Changes to a minibinder for PF1231

The target is the uncharacterized HTH-type transcriptional regulator PF1231 from Pyrococcus furiosus.

Target sequence: MLDELDKRILYFLQEDGRRSYSEIARILGVPESTVRVRVKKMLKNGIIRKFAALINPFKAGYEIVAVIAVDVEPNKVREVAEKLAELNEVDVLGIATGAHDIFMQVTVKSLRELEEFLLDKLGKIEGIKSTETSILTSVKKWGYARVF

Starting binder sequence: MKPERARFFDQFYANNARAERRADLPPDVEIFTHIRVRYLGDHANFYVQVRGFDRDGNQIFRAEQSLIDGRPSEFRVRVR

Predicted structure:
């Protein structure tokens, strides 16, 4: 699937997604068109999910980043996860093994918005038994997986 | 929204803001807020806890309150 050239291209793009394909090609000793084709292929097959800015929400008017564990009625975990994933406040969500069924990270502007999320938005979703929310006091590292 | 819910969260907001802005706390205190919700169909039960820790990991205060079946607990604060 990924060859060594693909991995080296990904390394540079994980450092700076705006890095030009011509610069990457020069460093790697390949034609620019080769880099462009590889990136297009990786976008099409989902290895690169998208190019997007990473935002510090605390500097953008959002006061609350929280991690929420969710317990769900048996046989409703996938249905609830799909509904939760549609909510704009949810940054990341996964179905998990262990003590809880779903873990998600949410970002909201204030404690009042967190209340509205927990009670009004989640309260409308059938099958949620309980939630446990921890508000992050600070975030020491921003970003998503850096595997190359 | 029921009056018990409104009073609980107004108090929670006031207490959380007070915990975050206490002038007698060291500048490097970390504030942790933990919220549990149990969804019971026509209502929900809540528990909130706010704890402060110094940079050595010692808990220097804890504040908590619950709302169970429409009945709020007395708000409790412990300062070490």
């Amino acid at each position: 699937m990924l060859d060594e050239l693909d991995k080296r291209i990904l390394y540079f793009l994980q450092e700076d997604g705006r890095r030009s394909y011509s610069e990457i090609a020069r460093i790697l000793g390949v034609p620019e068109s080769t880099v462009r084709v590889r990136v297009k292929k990786m976008l099409k097959n989902g290895i690169i999910r998208k190019f997007a800015a990473l935002i510090n929400p605390f500097k953008a008017g959002y006061e609350i980043v929280a991690v929420i564990a969710v317990d769900v009625e048996p046989n409703k975990v996938r249905e609830v996860a799909e509904k939760l994933a549609e909510l704009n406040e949810v940054d990341v969500l996964g179905i998990a093994t262990g003590a809880h069924d779903i873990f998600m990270q949410v970002t909201v502007k204030s404690l009042r918005e967190l209340e509205e999320f927990l009670l009004d938005k989640l309260g409308k979703i059938e099958g949620i038994k309980s939630t446990e929310t921890s508000i992050l006091t600070s975030v020491k590292k921003w970003g998503y997986a850096r595997v190359f | 929204m029921k009056p018990e819910r409104a009073r609980f969260f107004d108090q929670f907001y006031a207490n959380n803001a007070r915990a975050e802005r206490r002038a007698d706390l060291p500048p490097d205190v970390e504030i942790f807020t933990h919220i549990r919700v149990r969804y019971l169909g026509d209502h929900a039960n809540f528990y909130v806890q706010v704890r402060g820790f110094d940079r050595d990991g010692n808990q220097i205060f804890r504040a908590e309150q619950s709302l169970i079946d429409g009945r709020p607990s007395e708000f409790r604060v412990r300062v070490r």

All structures and binding outcomes described here are computed, not measured.

The first variant makes the changes I31L/F46L in the binder. I31, on the first strand, grazes target T137, and F46, on the second, rests against target L119. The calculation favors the pair, which becomes the parent sequence. Each leucine makes only light contact with the same partner as before, so the contacts do not explain the gain.

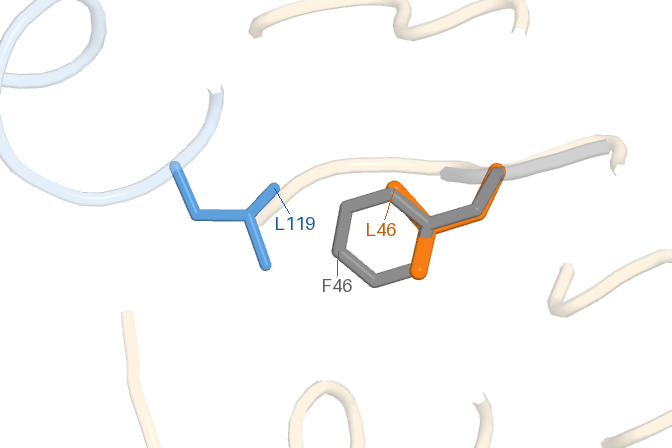
F46L beside target L119, with the old side chain in gray, the new one in orange and target residues in blue. The close-ups each come from a single predicted structure, whose polar contacts are dashed; the text follows the consensus of the predictions, so the two can differ.

E30I/V37N/L46E replaces two residues that brush target T137 and L119, along with V37, which packs against target L119 and pairs its backbone with target T131. This variant is strongly disfavored, and no reliable complex is predicted. Placing an amide and a carboxylate near a leucine plausibly costs hydration without supplying polar partners, though the changes cannot be separated.

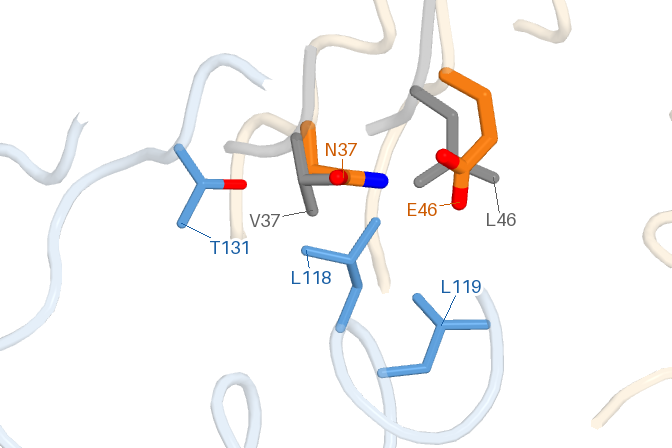
V37N and L46E with target L118, L119 and T131.

In M1Q/R36H, the binder's terminal methionine starts out against target L119 and its strand arginine against target E132. The calculation disfavors the combination. H36 hydrogen-bonds to target E132 and the T131 backbone, but Q1 finds no lasting partner and binder V37 also loses target L119. The new polar bonds may not repay the lost nonpolar contact.

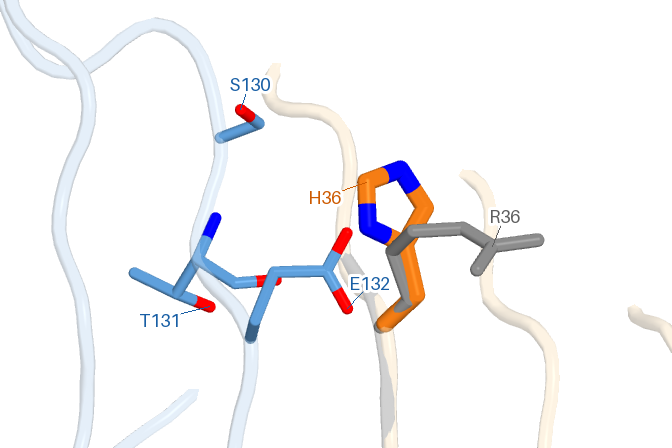
R36H near target S130, T131 and E132.

F32Y/H34L alters the first strand, where F32 lies on target T137 and H34 touches target E132 while bonding to the T133 backbone. It is disfavored relative to the parent sequence. Both new side chains keep their packing, but the histidine's bond disappears, as does a salt bridge between binder D10 and target R112. Which difference matters is unclear.

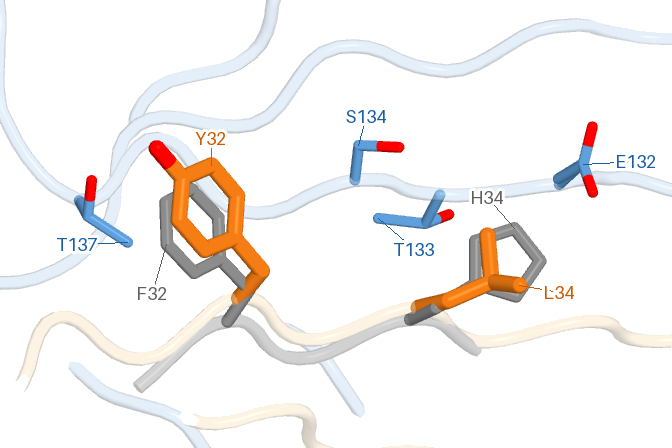
H34L and F32Y along target E132, T133, S134 and T137.

H34N/I35T changes the same histidine and its neighbor I35, which contacts target L118 and pairs with the target T133 backbone. The calculation disfavors this heavily and gives no dependable binding arrangement. Two smaller polar residues might weaken the strand's fit, but there are no modelled contacts to confirm it.

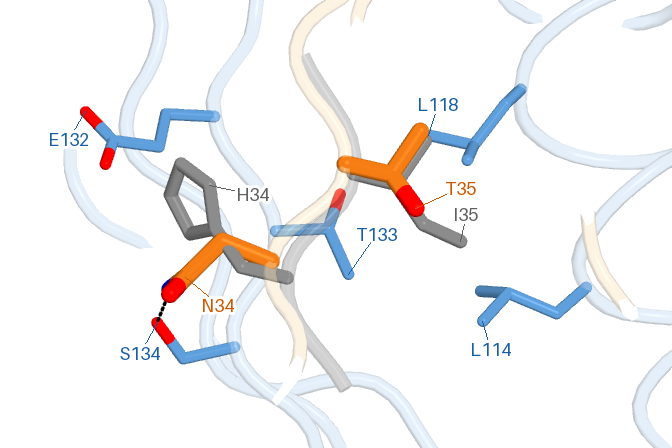
I35T and H34N with target L114, L118, E132, T133 and S134.

Of the residues replaced in A17G/F32H/N45D, only F32 has a steady partner, target T137; A17 is in the binder's helix and N45 on its second strand. The variant is disfavored by a wide margin. H32 still meets T137, and binder K2 gains a salt bridge to target D120, although binder H34 loses its bond to target T133. These shifts hardly explain the size of the loss, which could reflect a less stable fold: glycine suits helices poorly, and aspartate suits strands poorly.

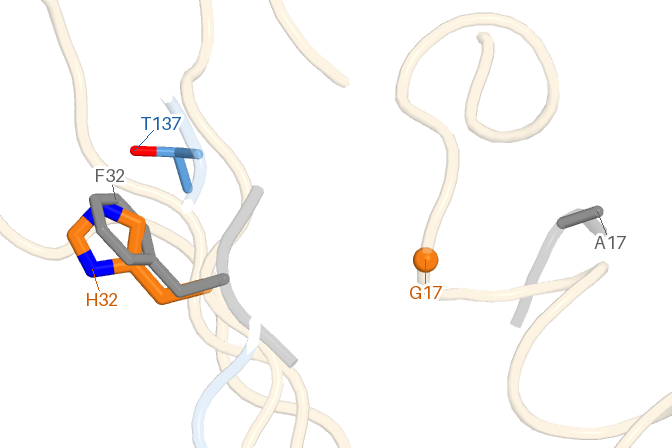
F32H and A17G, shown with target T137.

H34L/V37I/F53L replaces the histidine bonded to target T133, the valine on target L119 and a second-strand phenylalanine with no regular target contact. The calculation is about indifferent, and the parent sequence stays. L34 gives up the hydrogen bond, while the larger I37 reaches both target L118 and L119. A branched nonpolar residue seems acceptable here in either size.

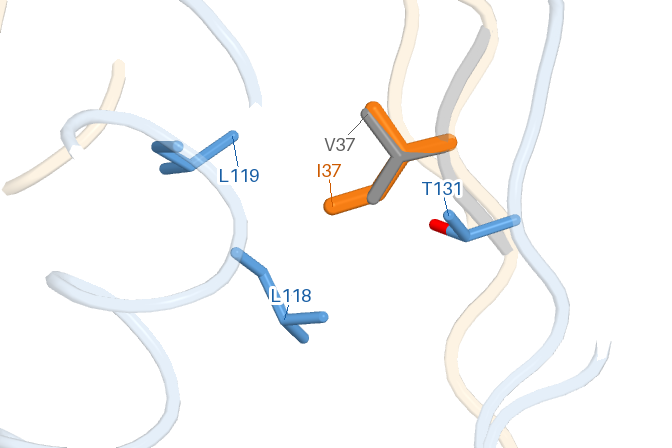
V37I against target L118, L119 and T131.

D10E/H34Q lengthens the helix residue that forms a salt bridge with target R112 and again replaces the histidine beside target E132. The result is disfavored. E10 keeps the bridge and Q34 bonds to E132 instead of T133, but binder R5 and V37 both leave target L119. That loss may contribute, as may like charges brought together, binder R7 near target R112 and binder E4 near target E116.

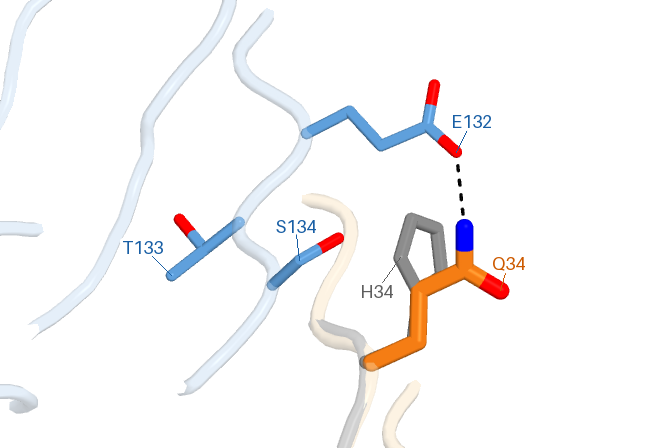
H34Q beside target E132, T133 and S134.

R5M/F32Q/I35L changes one helix and two strand residues, which lie against target L119, T137 and L118 respectively. Slightly favored by the calculation, it becomes the parent sequence. M5 keeps L119, Q32 only skims T137, and L35 retains its backbone pairing but loses L118. An uncharged side chain beside L119 may offset the reduced packing, though no change is isolated.

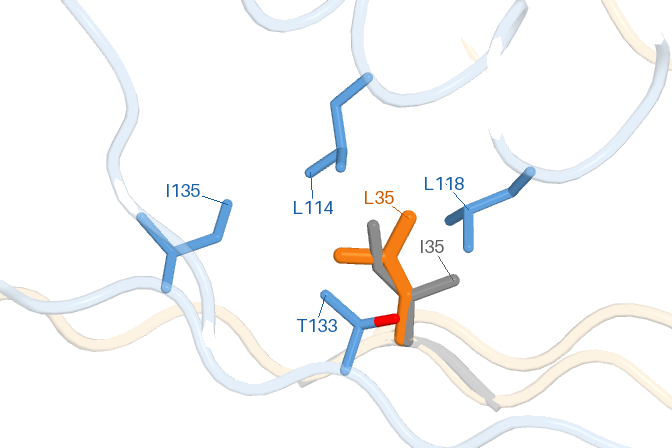
I35L among target L114, L118, T133 and I135.

V37S/Y39F acts farther along the first strand. V37 now touches target L118, while Y39 nestles among target L122, G123 and I128 through T131, hydrogen-bonding to T131 and the L118 backbone. The calculation strongly disfavors the pair. Backbone pairing survives, but S37 loses L118, and F39, lacking a hydroxyl, loses both of those hydrogen bonds. Either loss could loosen this end of the interface.

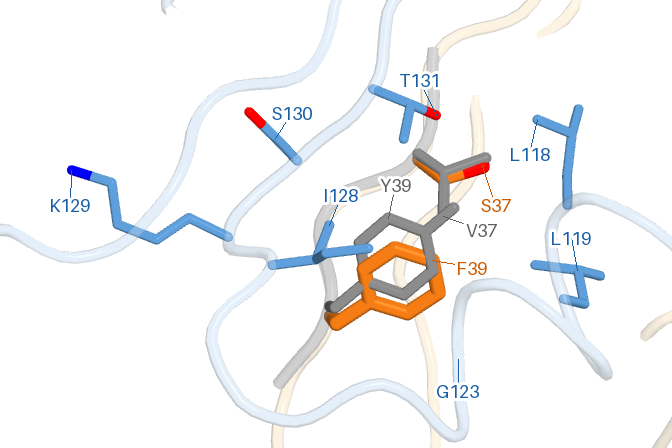
Y39F and V37S with target L118, L119, G123 and I128 through T131.

A14E/E20L/L35I combines two helix positions lacking steady target contacts with L35, held only by its backbone bond to target T133. The outcome is essentially neutral, and the changes are not kept. I35 regains target L118, with no evident benefit in this combination.

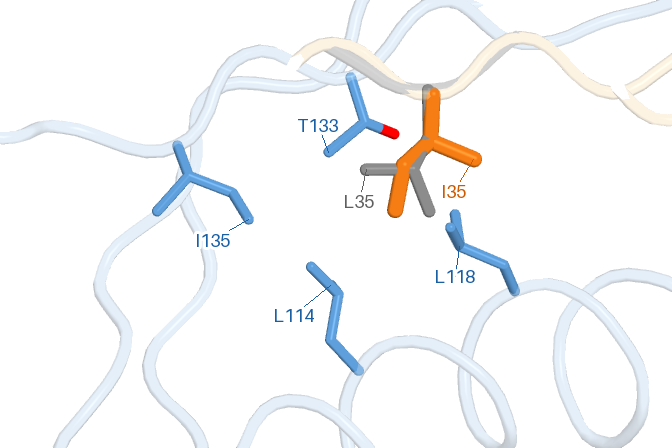
L35I near target L114, L118, T133 and I135.

Q32H/L35I joins the same strand change to a replacement of the glutamine that skims target T137. The calculation has no clear preference, so the parent sequence stands. H32 touches T137 just as lightly, and I35 reaches target L118 while binder L46 loses target L119, possibly an even trade.

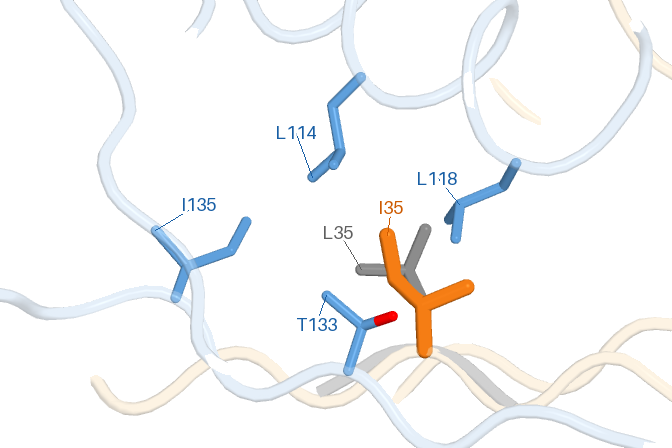
L35I in the Q32H/L35I variant, with target L114, L118, T133 and I135.

M5Y/L35I instead pairs that strand change with one at the helix methionine lying on target L119. This variant is favored and is carried forward as the parent sequence. Y5 stays on L119 and I35 recovers target L118. A broad aromatic ring may cover L119 better, a reading consistent with the neutral L35I combinations, but the two changes could also act together.

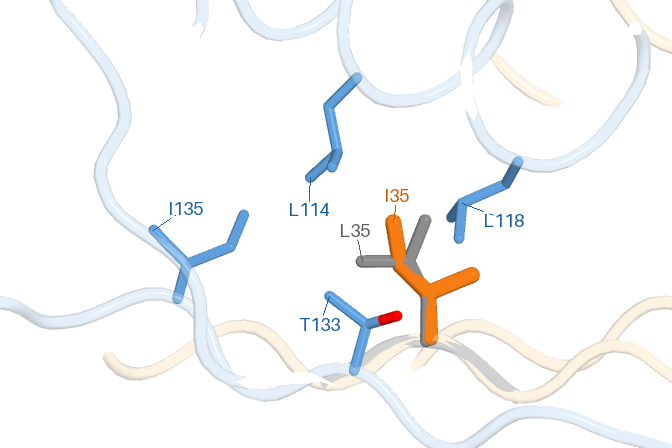
L35I in the M5Y/L35I variant, with target L114, L118, T133 and I135.

In Y13L/T33Q, the helix tyrosine initially touches target L111 and bonds to target E115, while T33 packs and pairs backbones with target I135. The variant is neither favored nor disfavored and is set aside. L13 makes no lasting contact, whereas Q33 preserves both interactions. The tyrosine's contacts therefore appear dispensable here.

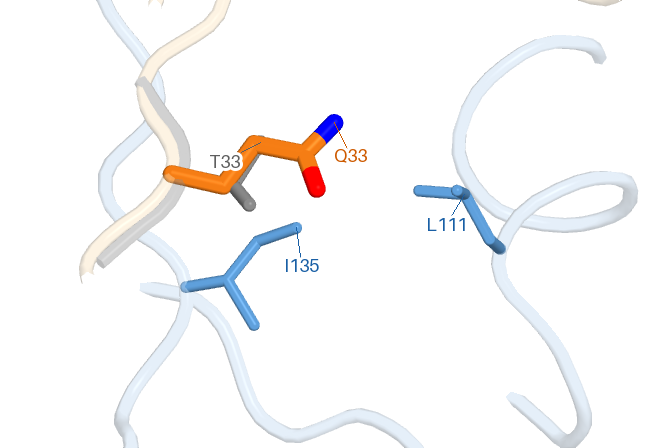
T33Q with target L111 and I135.

N16L/H34L replaces a helix asparagine with no steady partner and the histidine that now bonds to target S134 as well as the T133 backbone. The calculation rates it about level with the parent sequence, which is retained. L34 keeps only the packing against target E132, suggesting that those hydrogen bonds add little to predicted binding.

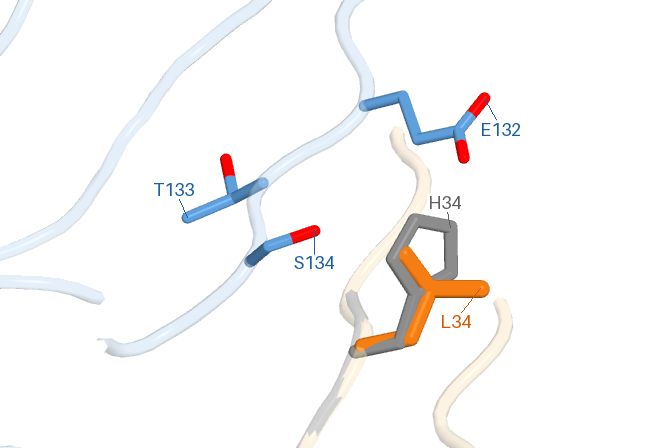
H34L alongside target E132, T133 and S134.

E30V/I35R/Y39F spans the first strand: E30 bonds to target T137, I35 contacts target L118, and Y39 bonds to target L118 and T131. It is strongly disfavored. V30 merely brushes T137, R35 loses L118, and F39 again lacks the hydroxyl's bonds. Y39F is common to two large losses, which makes it a suspect, although a charge near L118 may also be costly.

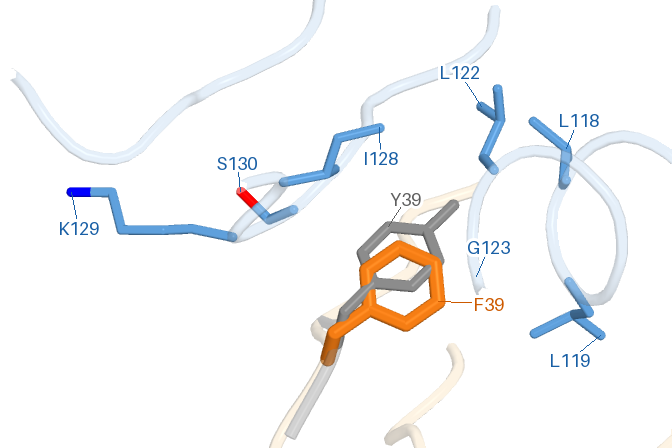
Y39F among target L118, L119, L122, G123, I128, K129 and S130.

D10Q/E30S removes two binder carboxylates, one bridging to target R112 and the other bonding to target T137. The computed outcome hardly moves, and the parent sequence remains. Both new residues make only glancing contact with those partners. The original interactions may be worth little because water competes for such polar groups.

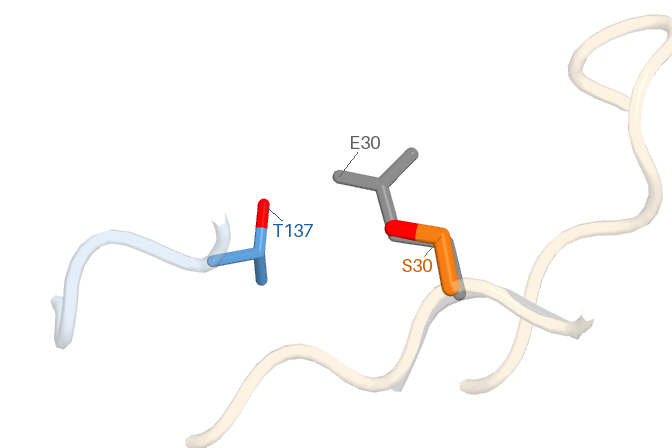
E30S next to target T137.

L31N/H34Q/I35S changes strand residues that respectively graze target T137, bond to target T133 and S134, and lean on target L118. The calculation treats it as roughly equivalent, and it is not adopted. N31 still grazes T137, Q34 rests on S134, and S35 keeps only its backbone bond. That pairing may suffice in this background, but the contacts do not explain why the similar H34N/I35T fares so differently.

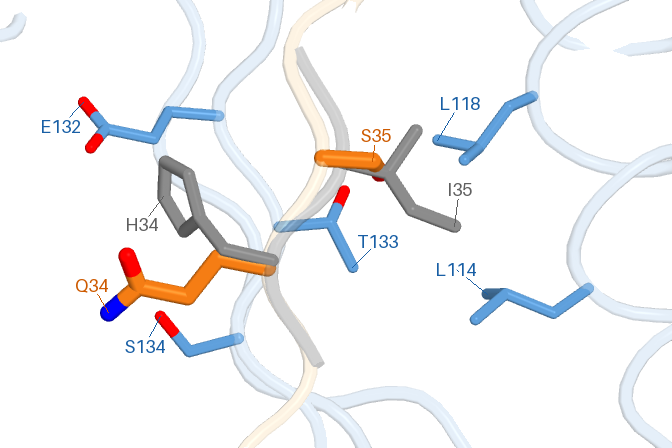
I35S and H34Q with target L114, L118, E132, T133 and S134.

The best design overall is the parent sequence established by M5Y/L35I. It differs from the start by R5Y/I31L/F32Q/F46L and is strongly favored over it by the calculation.

Final binder sequence: MKPEYARFFDQFYANNARAERRADLPPDVELQTHIRVRYLGDHANLYVQVRGFDRDGNQIFRAEQSLIDGRPSEFRVRVR

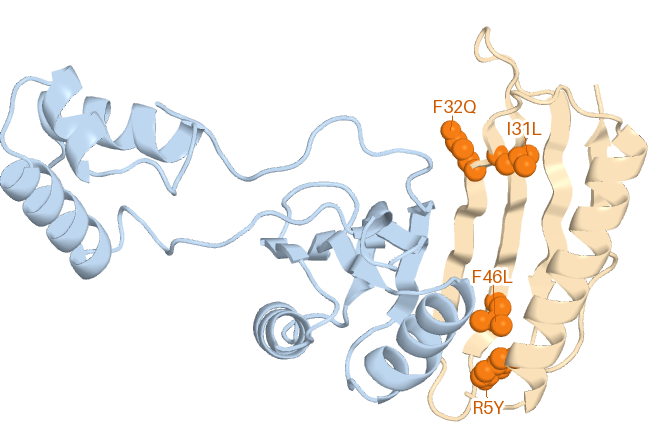
The final complex, with the target in pale blue, the binder in pale orange and side chains that differ from the start as orange spheres.

The predictions favor a binder strand whose positions 33, 35, 37 and 39 pair backbones with target I135, T133, T131 and K129. They point to tyrosine at 39, with its ring against target L122 and I128 and its hydroxyl bonded, and to valine or isoleucine at 37. Isoleucine at 35 reaches target L118, although leucine and serine are tolerated in some combinations. The preferred design covers target L119 with aromatic or nonpolar side chains, including binder Y5, F9 and L46. Polar contacts from binder positions 10, 13, 30 and 34 appear more negotiable. Judging from combined changes, the features to avoid are loss of the hydroxyl at 39, small polar residues at 37, charges at 35 or 46, and residues likely to weaken the binder's helix or strands.